Designing a minibinder against a Shimia FAS1-like dehydratase domain

The site on this FAS1-like dehydratase domain-containing protein from Shimia posed a problem in mixed chemistry. A largely hydrophobic helical patch lay beside a strand bearing aromatic and acidic side chains, so a binder had to cover nonpolar surface without burying polar groups unpaired. All structures and binding effects described here were computed, and none was measured.

Target sequence: MGIFDRSTEGHVTPPVEVTLERGAIAFFAETIGEADPVHLDADAAQAAGHPDVLAPATYAVVVGTFAGQKAARQDQPDLLTLINGDLRVLLHGTEAYDYHGPMYAGDTVSVQNEVTGFSDPKGGKLEIAHVTTRITHAERGPIVTATRGIIHRLG

Starting binder: GFKIIKIKEVEVINVFVKKPIIKKSQAEDYEFMLKIMKEAYKEAKEIAKEMGLVVFPIIEYGLAPVDDPDKYLLYIAVYLIKEPDVYEEEN

This is the structural model for those sequences.
């Protein structure tokens, strides 16, 4: 008997808007040791031909986190709450990211999650929730599609 | 010019996780958060090296409520992967 709420299979979360901020992008870049000034300084980014500070490709994870925090403040469950995720036994599985274009400071994007299914590998010692996250821009279209496995270690 | 980097099908072998309890005032302190996150990332790199792995260049974090209304659980995760053939696609 698993911990995830399997009744959420097929659920698509309401879209949540996130606006990318220069400071948040720079914080992320500094945290992971990204030295390229296009991620830190607007003048440098604009000199390199970008409209504003360029988010590193992996910043999509942070955008997803901000969307979840915003949903929670609006009394909407974040993804982990929705599927009854348990941080005490949580692991991450394989993740696949398909990047369709860049994100910049000042962009407003929409984040939406879909619970696509559940599986019980290793004879039920693991429980996996399969989730697709879509980040889209109103004018430029899809930005990121992420396919993820969220894992509980049961045994 | 603009360069698009595709990151596909990263196999996560392990996740380095830290779950410190912090004050709300600390969660709002940029320098505190930067320090704790950079330390977690450096620690993850050291552990990855000991395991023959590398870190994937992201750091995931979140704040969750705890019983004390003036504190948060800070969940920090850094992914440990096999050293990949990372590829770039230019446009």

Each round changed the incumbent, the best design up to that point, and was compared with it.

With L34N/Y41N in place, predicted binding fell. Both residues lay in the binder's second helix, where L34 had rested on target F27 and E30, and Y41 on target I32. The variant could not be docked reliably. Small polar amides probably covered this patch poorly, though the changes were not separated.

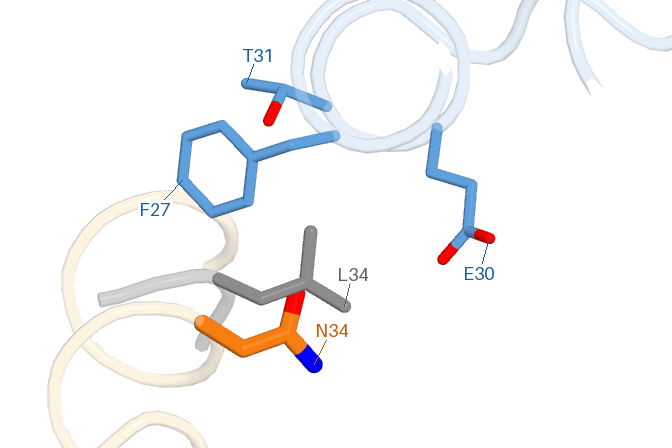
Binder L34N overlaid on the earlier pose near target F27, E30 and T31, with the old side chain gray, the new one orange and the target blue. Here and below, any dashes link polar atoms that lie close in one sampled model; a bond that most other predictions lack is treated as absent in the text.

Judged against the incumbent, the I13Q/E90L variant's predicted hold was firmer. Neither position, in the second strand and a loop respectively, touched the target consistently before or after, so any effect was presumably indirect. Binder I5 gained a backbone hydrogen bond with target Y99, and binder I7 and E9 met target Y97 and A96, while binder E60 lost its bond to target H92. Both changes were kept.

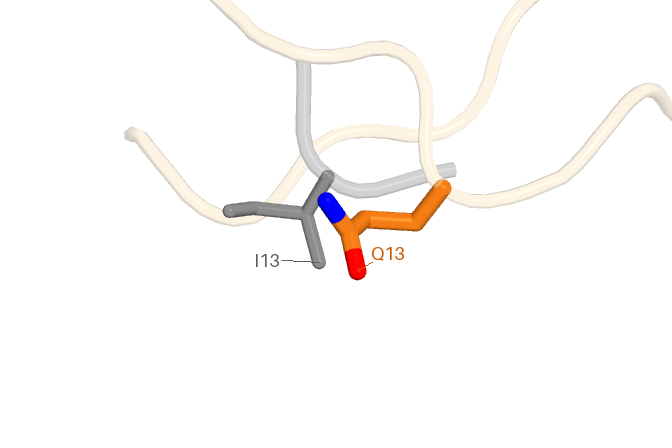
Binder I13Q, with no target residue near enough to draw.

For Y41H, the model expected binding to fall. The tyrosine had lain against target T31 and I32, and with histidine the binder's placement became uncertain. This lone change suggested that a smaller, more polar ring could not supply the same packing.

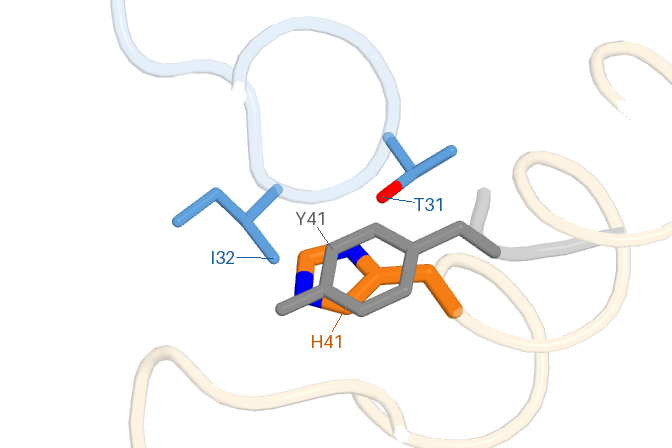
Binder Y41H beside target T31 and I32.

The short version for V10G/Y41S was likely much worse binding. Binder V10, in the second strand, had paired its backbone with target E95, and Y41 had covered target T31 and I32. No dependable pose remained. Glycine tends to loosen strands and serine offers little packing surface, so either could have contributed.

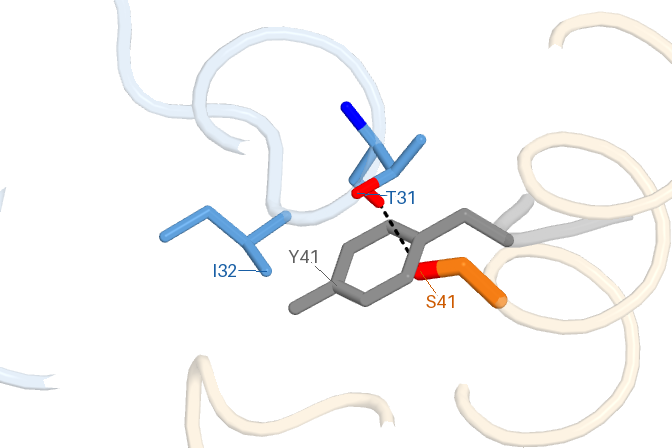
Binder Y41S beside target T31 and I32.

Y30F/K38R/Y79F was expected to weaken binding. In the binder's second helix, Y30 had packed against target F27 and K38 had grazed E30 and T31, while fifth-strand Y79 had met target H92. These conservative changes removed the tyrosine hydroxyls and enlarged a cation, yet left the pose uncertain. The old contacts did not reveal why.

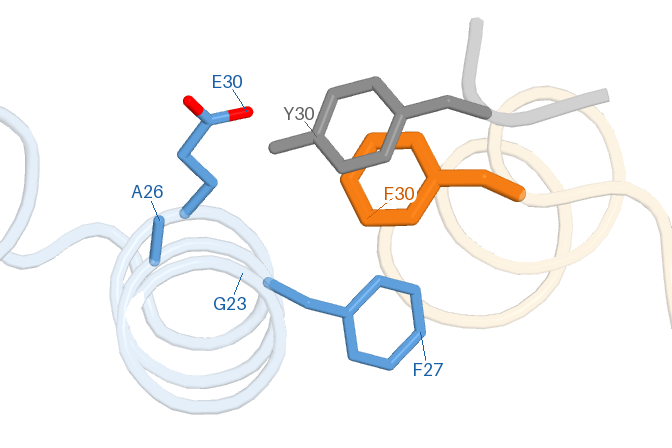
Binder Y30F near target G23, A26, F27 and E30.

With F2D/Y41I in place, predicted binding fell sharply, and no reliable complex emerged. The binder's loop residue F2 had lain on target G101 and P102, a nonpolar surface ill suited to aspartate. Isoleucine kept position 41 hydrophobic but may have lacked tyrosine's reach toward target T31 and I32.

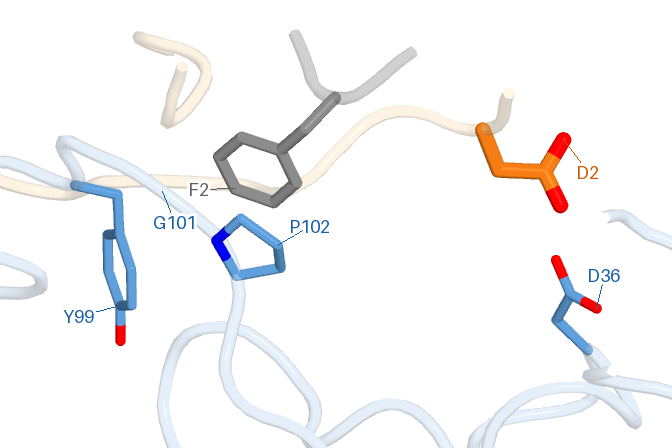
Binder F2D overlaid on the earlier pose near target D36, Y99, G101 and P102.

Against the incumbent, the Y30A/F56D variant's modelled hold was far looser. Binder Y30 had covered target F27, and loop residue F56 had packed against target E95 and Y97. The variant found no convincing pose. Losing these rings and placing a carboxylate near E95 were both plausible causes.

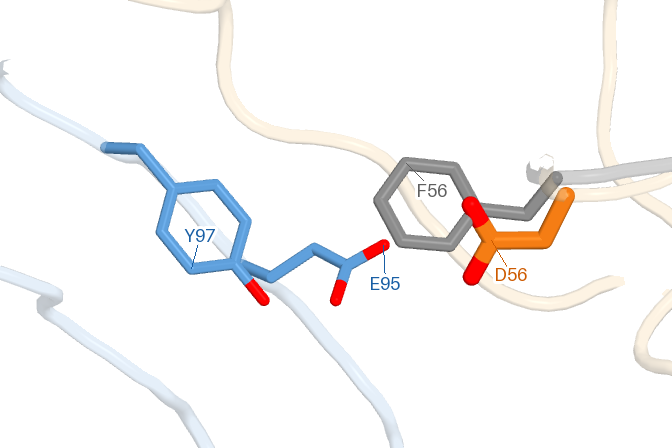
Binder F56D beside target E95 and Y97.

For I58T, the model expected binding to rise substantially. The isoleucine, in a binder loop, had packed against target T58 and V61. Threonine retained that packing, reached target F28 and added a hydrogen bond to the backbone of target T58, while binder I59 also met F28. Threonine probably fitted because it kept a branched shape while offering a hydroxyl to the backbone. This became the incumbent.

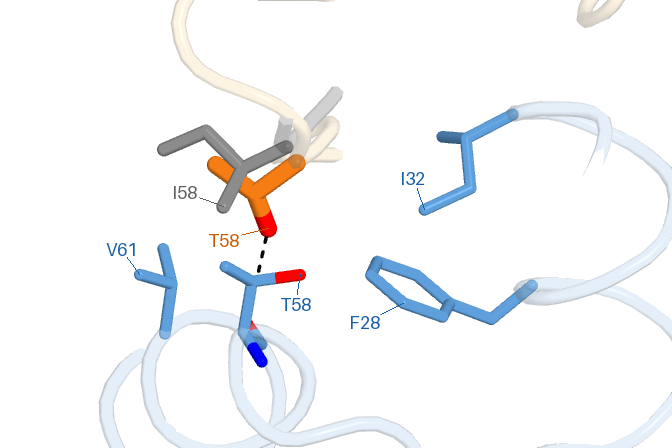
Binder I58T among target F28, I32, T58 and V61.

For L63Q/Y79G, the short version was likely worse binding. Binder L63, in the fourth strand, had only brushed target Q69, and Y79 had brushed V61 and E95. Neither replacement made a lasting contact. Binder I59 and Y61 lost packing on the target's helical patch, and binder E60 came near the like charge of target E95, suggesting that the original residues had supported the sheet.

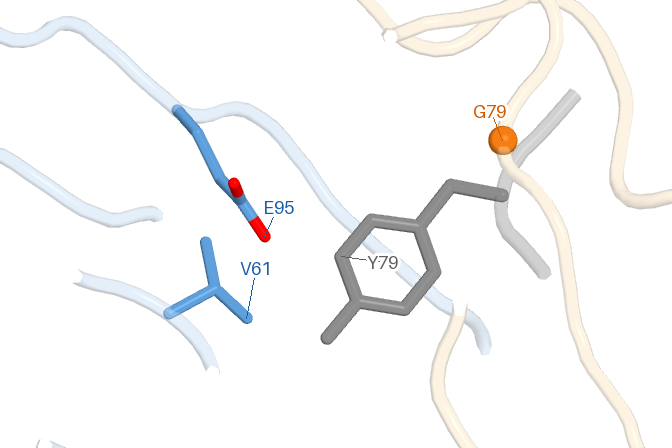
Binder Y79G near target V61 and E95.

K6T/G62S was expected to weaken binding. Binder K6, in the first strand, had formed a salt bridge with target D98, whereas threonine merely grazed Y97. Fourth-strand position 62 skimmed target Q69 either way. The lost charge pair was a plausible cause, although binder V12 and T58 also lost some packing.

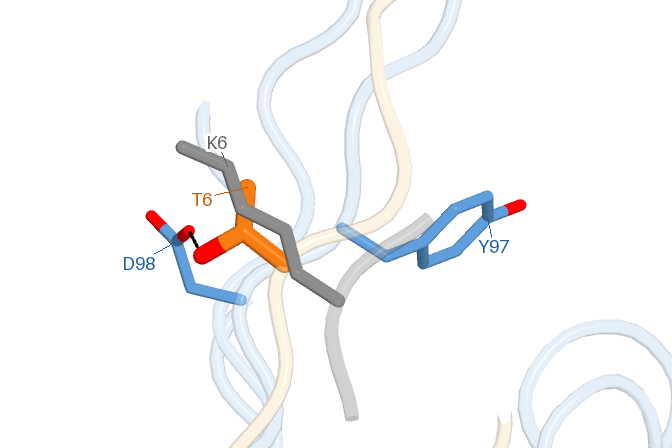
Binder K6T beside target Y97 and D98.

With V12N/L63S in place, computed binding fell. Binder V12, in the second strand, had packed on target H92 and G93 and paired with the G93 backbone. Asparagine, a poorer strand former, only brushed H92, and S63 lost leucine's slight contact with target Q69. The pose shifted and binder I7 left target Y97 and Y99, consistent with disrupted strand pairing.

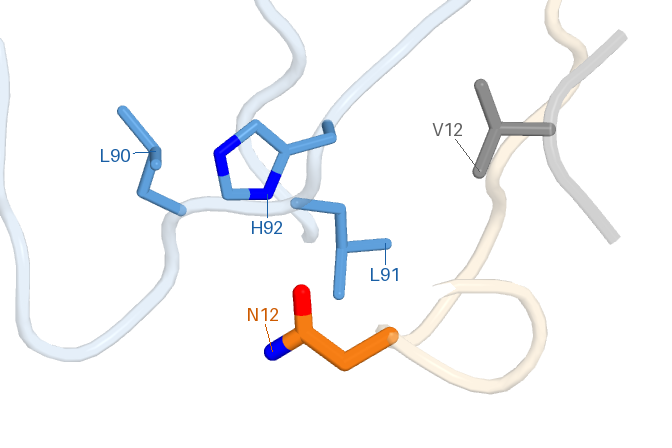
Binder V12N near target L90, L91 and H92, with the old binder overlaid on the new pose.

Judged against the incumbent, the K23P variant's predicted hold was neither firmer nor looser. This third-strand position made no regular target contact with either residue, which may explain the tolerance, although binder V12 lost its packing on target G93. The change was not kept.

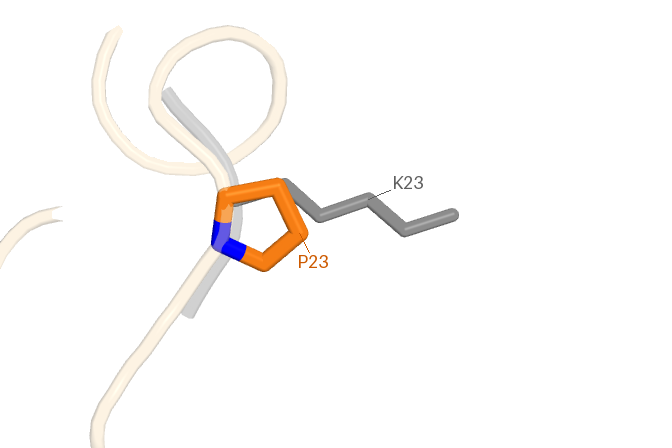
Binder K23P, with no target residue near enough to draw.

For I4M/I59L, the model expected binding to rise. Both positions lay in binder loops. I4 had scarcely reached target Y99, whereas the longer, flexible methionine settled against H100. Leucine at 59 kept target T31 and I32 but gave up F28. Binder I5 and E9 gained packing on target Y99 and T94, so the benefit may have come from the strand end of the site. Both changes were carried forward.

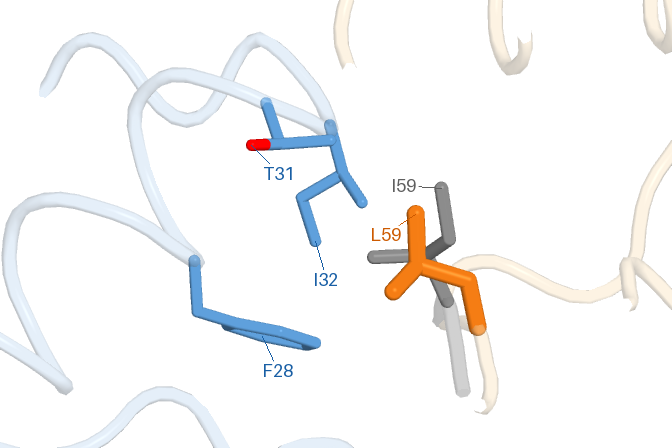
Binder I59L beside target F28, T31 and I32.

The short version for V10A/Y79Q/Y87N was likely worse binding. Alanine lost the backbone bond from binder position 10 to target E95, and sixth-strand N87 lost tyrosine's packing on target T58. Binder Q79 turned a glancing contact with E95 into a hydrogen bond. That apparently could not offset looser strand pairing, as binder V12 lost its backbone bond to target G93 and binder I7 left the target's tyrosines.

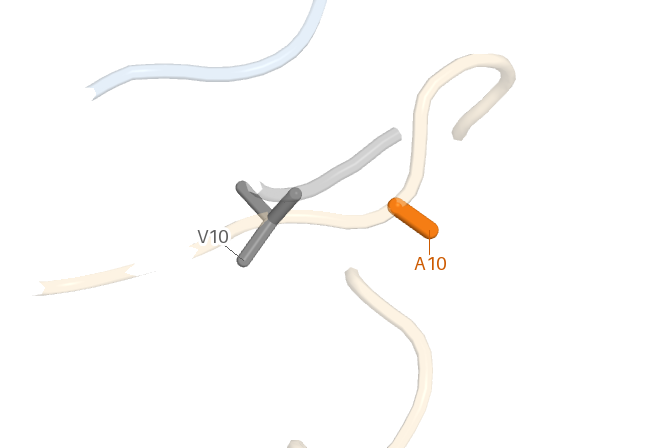
Binder V10A, with the old binder overlaid on the new pose and no target residue near enough to draw.

F2H/K38H was expected to weaken binding greatly. Histidine at binder position 2 lost phenylalanine's packing on target G101 and P102, while at 38 it exchanged packing on target T31 for a hydrogen bond to that residue's backbone. Binder I5, V12 and Y87 also lost packing. As with aspartate earlier, a more polar residue at position 2 accompanied a large predicted loss, though neither was tested alone.

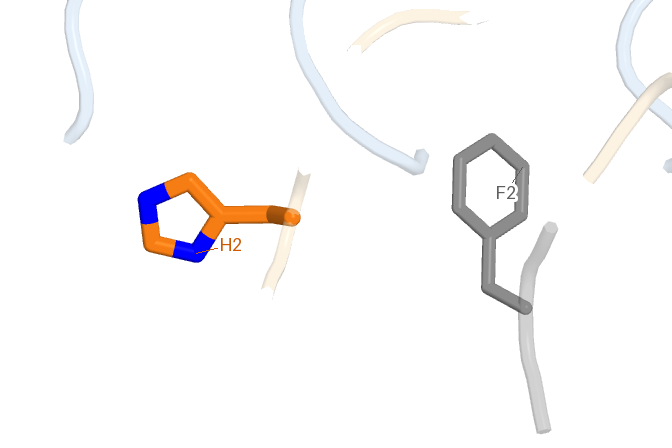
Binder F2H, with the old binder overlaid on the new pose and no target residue near enough to draw.

With N14R/F16L/M37G in place, predicted binding rose. In the binder's second strand, R14 formed a backbone hydrogen bond with target L91 where asparagine had made no steady contact, and position 16 stayed clear of the target. In the helix, G37 only grazed target F27 and T31, which methionine had covered, but binder Y30 gained a hydrogen bond to the F27 backbone. Longer strand pairing may have outweighed the lost packing, though no change was isolated. All were kept.

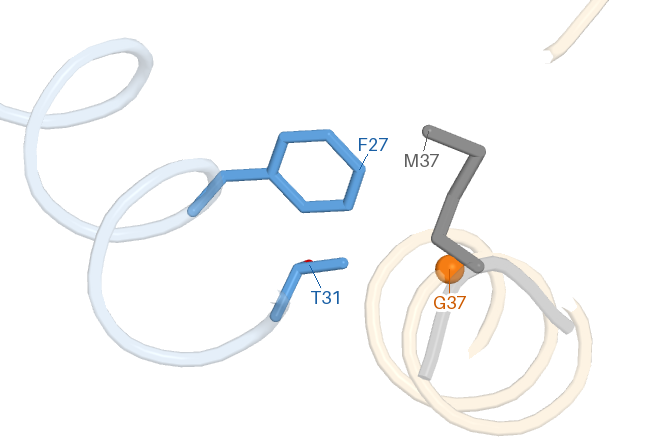
Binder M37G beside target F27 and T31.

That design was the best overall, carrying I4M/I13Q/N14R/F16L/M37G/I58T/I59L/E90L. It had a confidently modelled interface and was predicted to bind far better than the start.

Final binder: GFKMIKIKEVEVQRVLVKKPIIKKSQAEDYEFMLKIGKEAYKEAKEIAKEMGLVVFPTLEYGLAPVDDPDKYLLYIAVYLIKEPDVYEELN

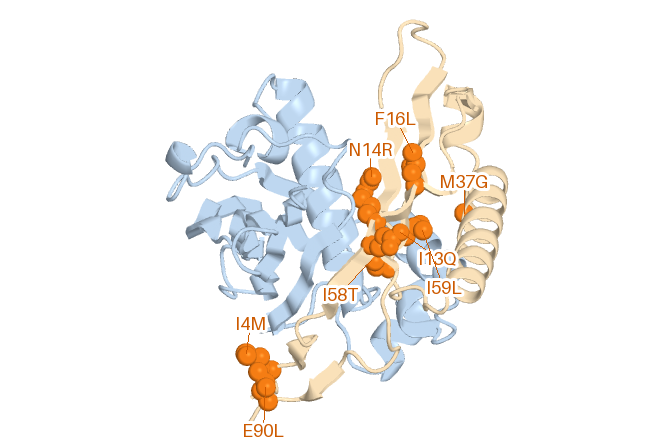
The final complex, with the target pale blue, the binder pale orange and side chains that differ from the start as orange spheres.

The predictions favored a binder that paired with the target's strand from L91 to Y99, through the backbones of binder I5, I7, V10, V12 and R14. Strand-forming valines suited positions 10 and 12, and binder E11 met target R153 in a salt bridge. Beyond that strand, they favored nonpolar side chains such as binder F2 and M4 against the target's H100 to P102 loop.

On the helical patch, the favored design covered target F27, F28, T31 and I32 with binder Y30, M33, Y41, L59 and Y61, while tolerating the loss of M37. The best isolated evidence supported tyrosine at binder position 41 and threonine at 58, where it both packed and bonded to the target's backbone. With less certainty, since the changes came in groups, the predictions argued against polar residues at binder positions 2, 12, 34, 56 and 63, shrinking V10, replacing Y30 or Y79, and removing the lysine at 6 that had paired with target D98.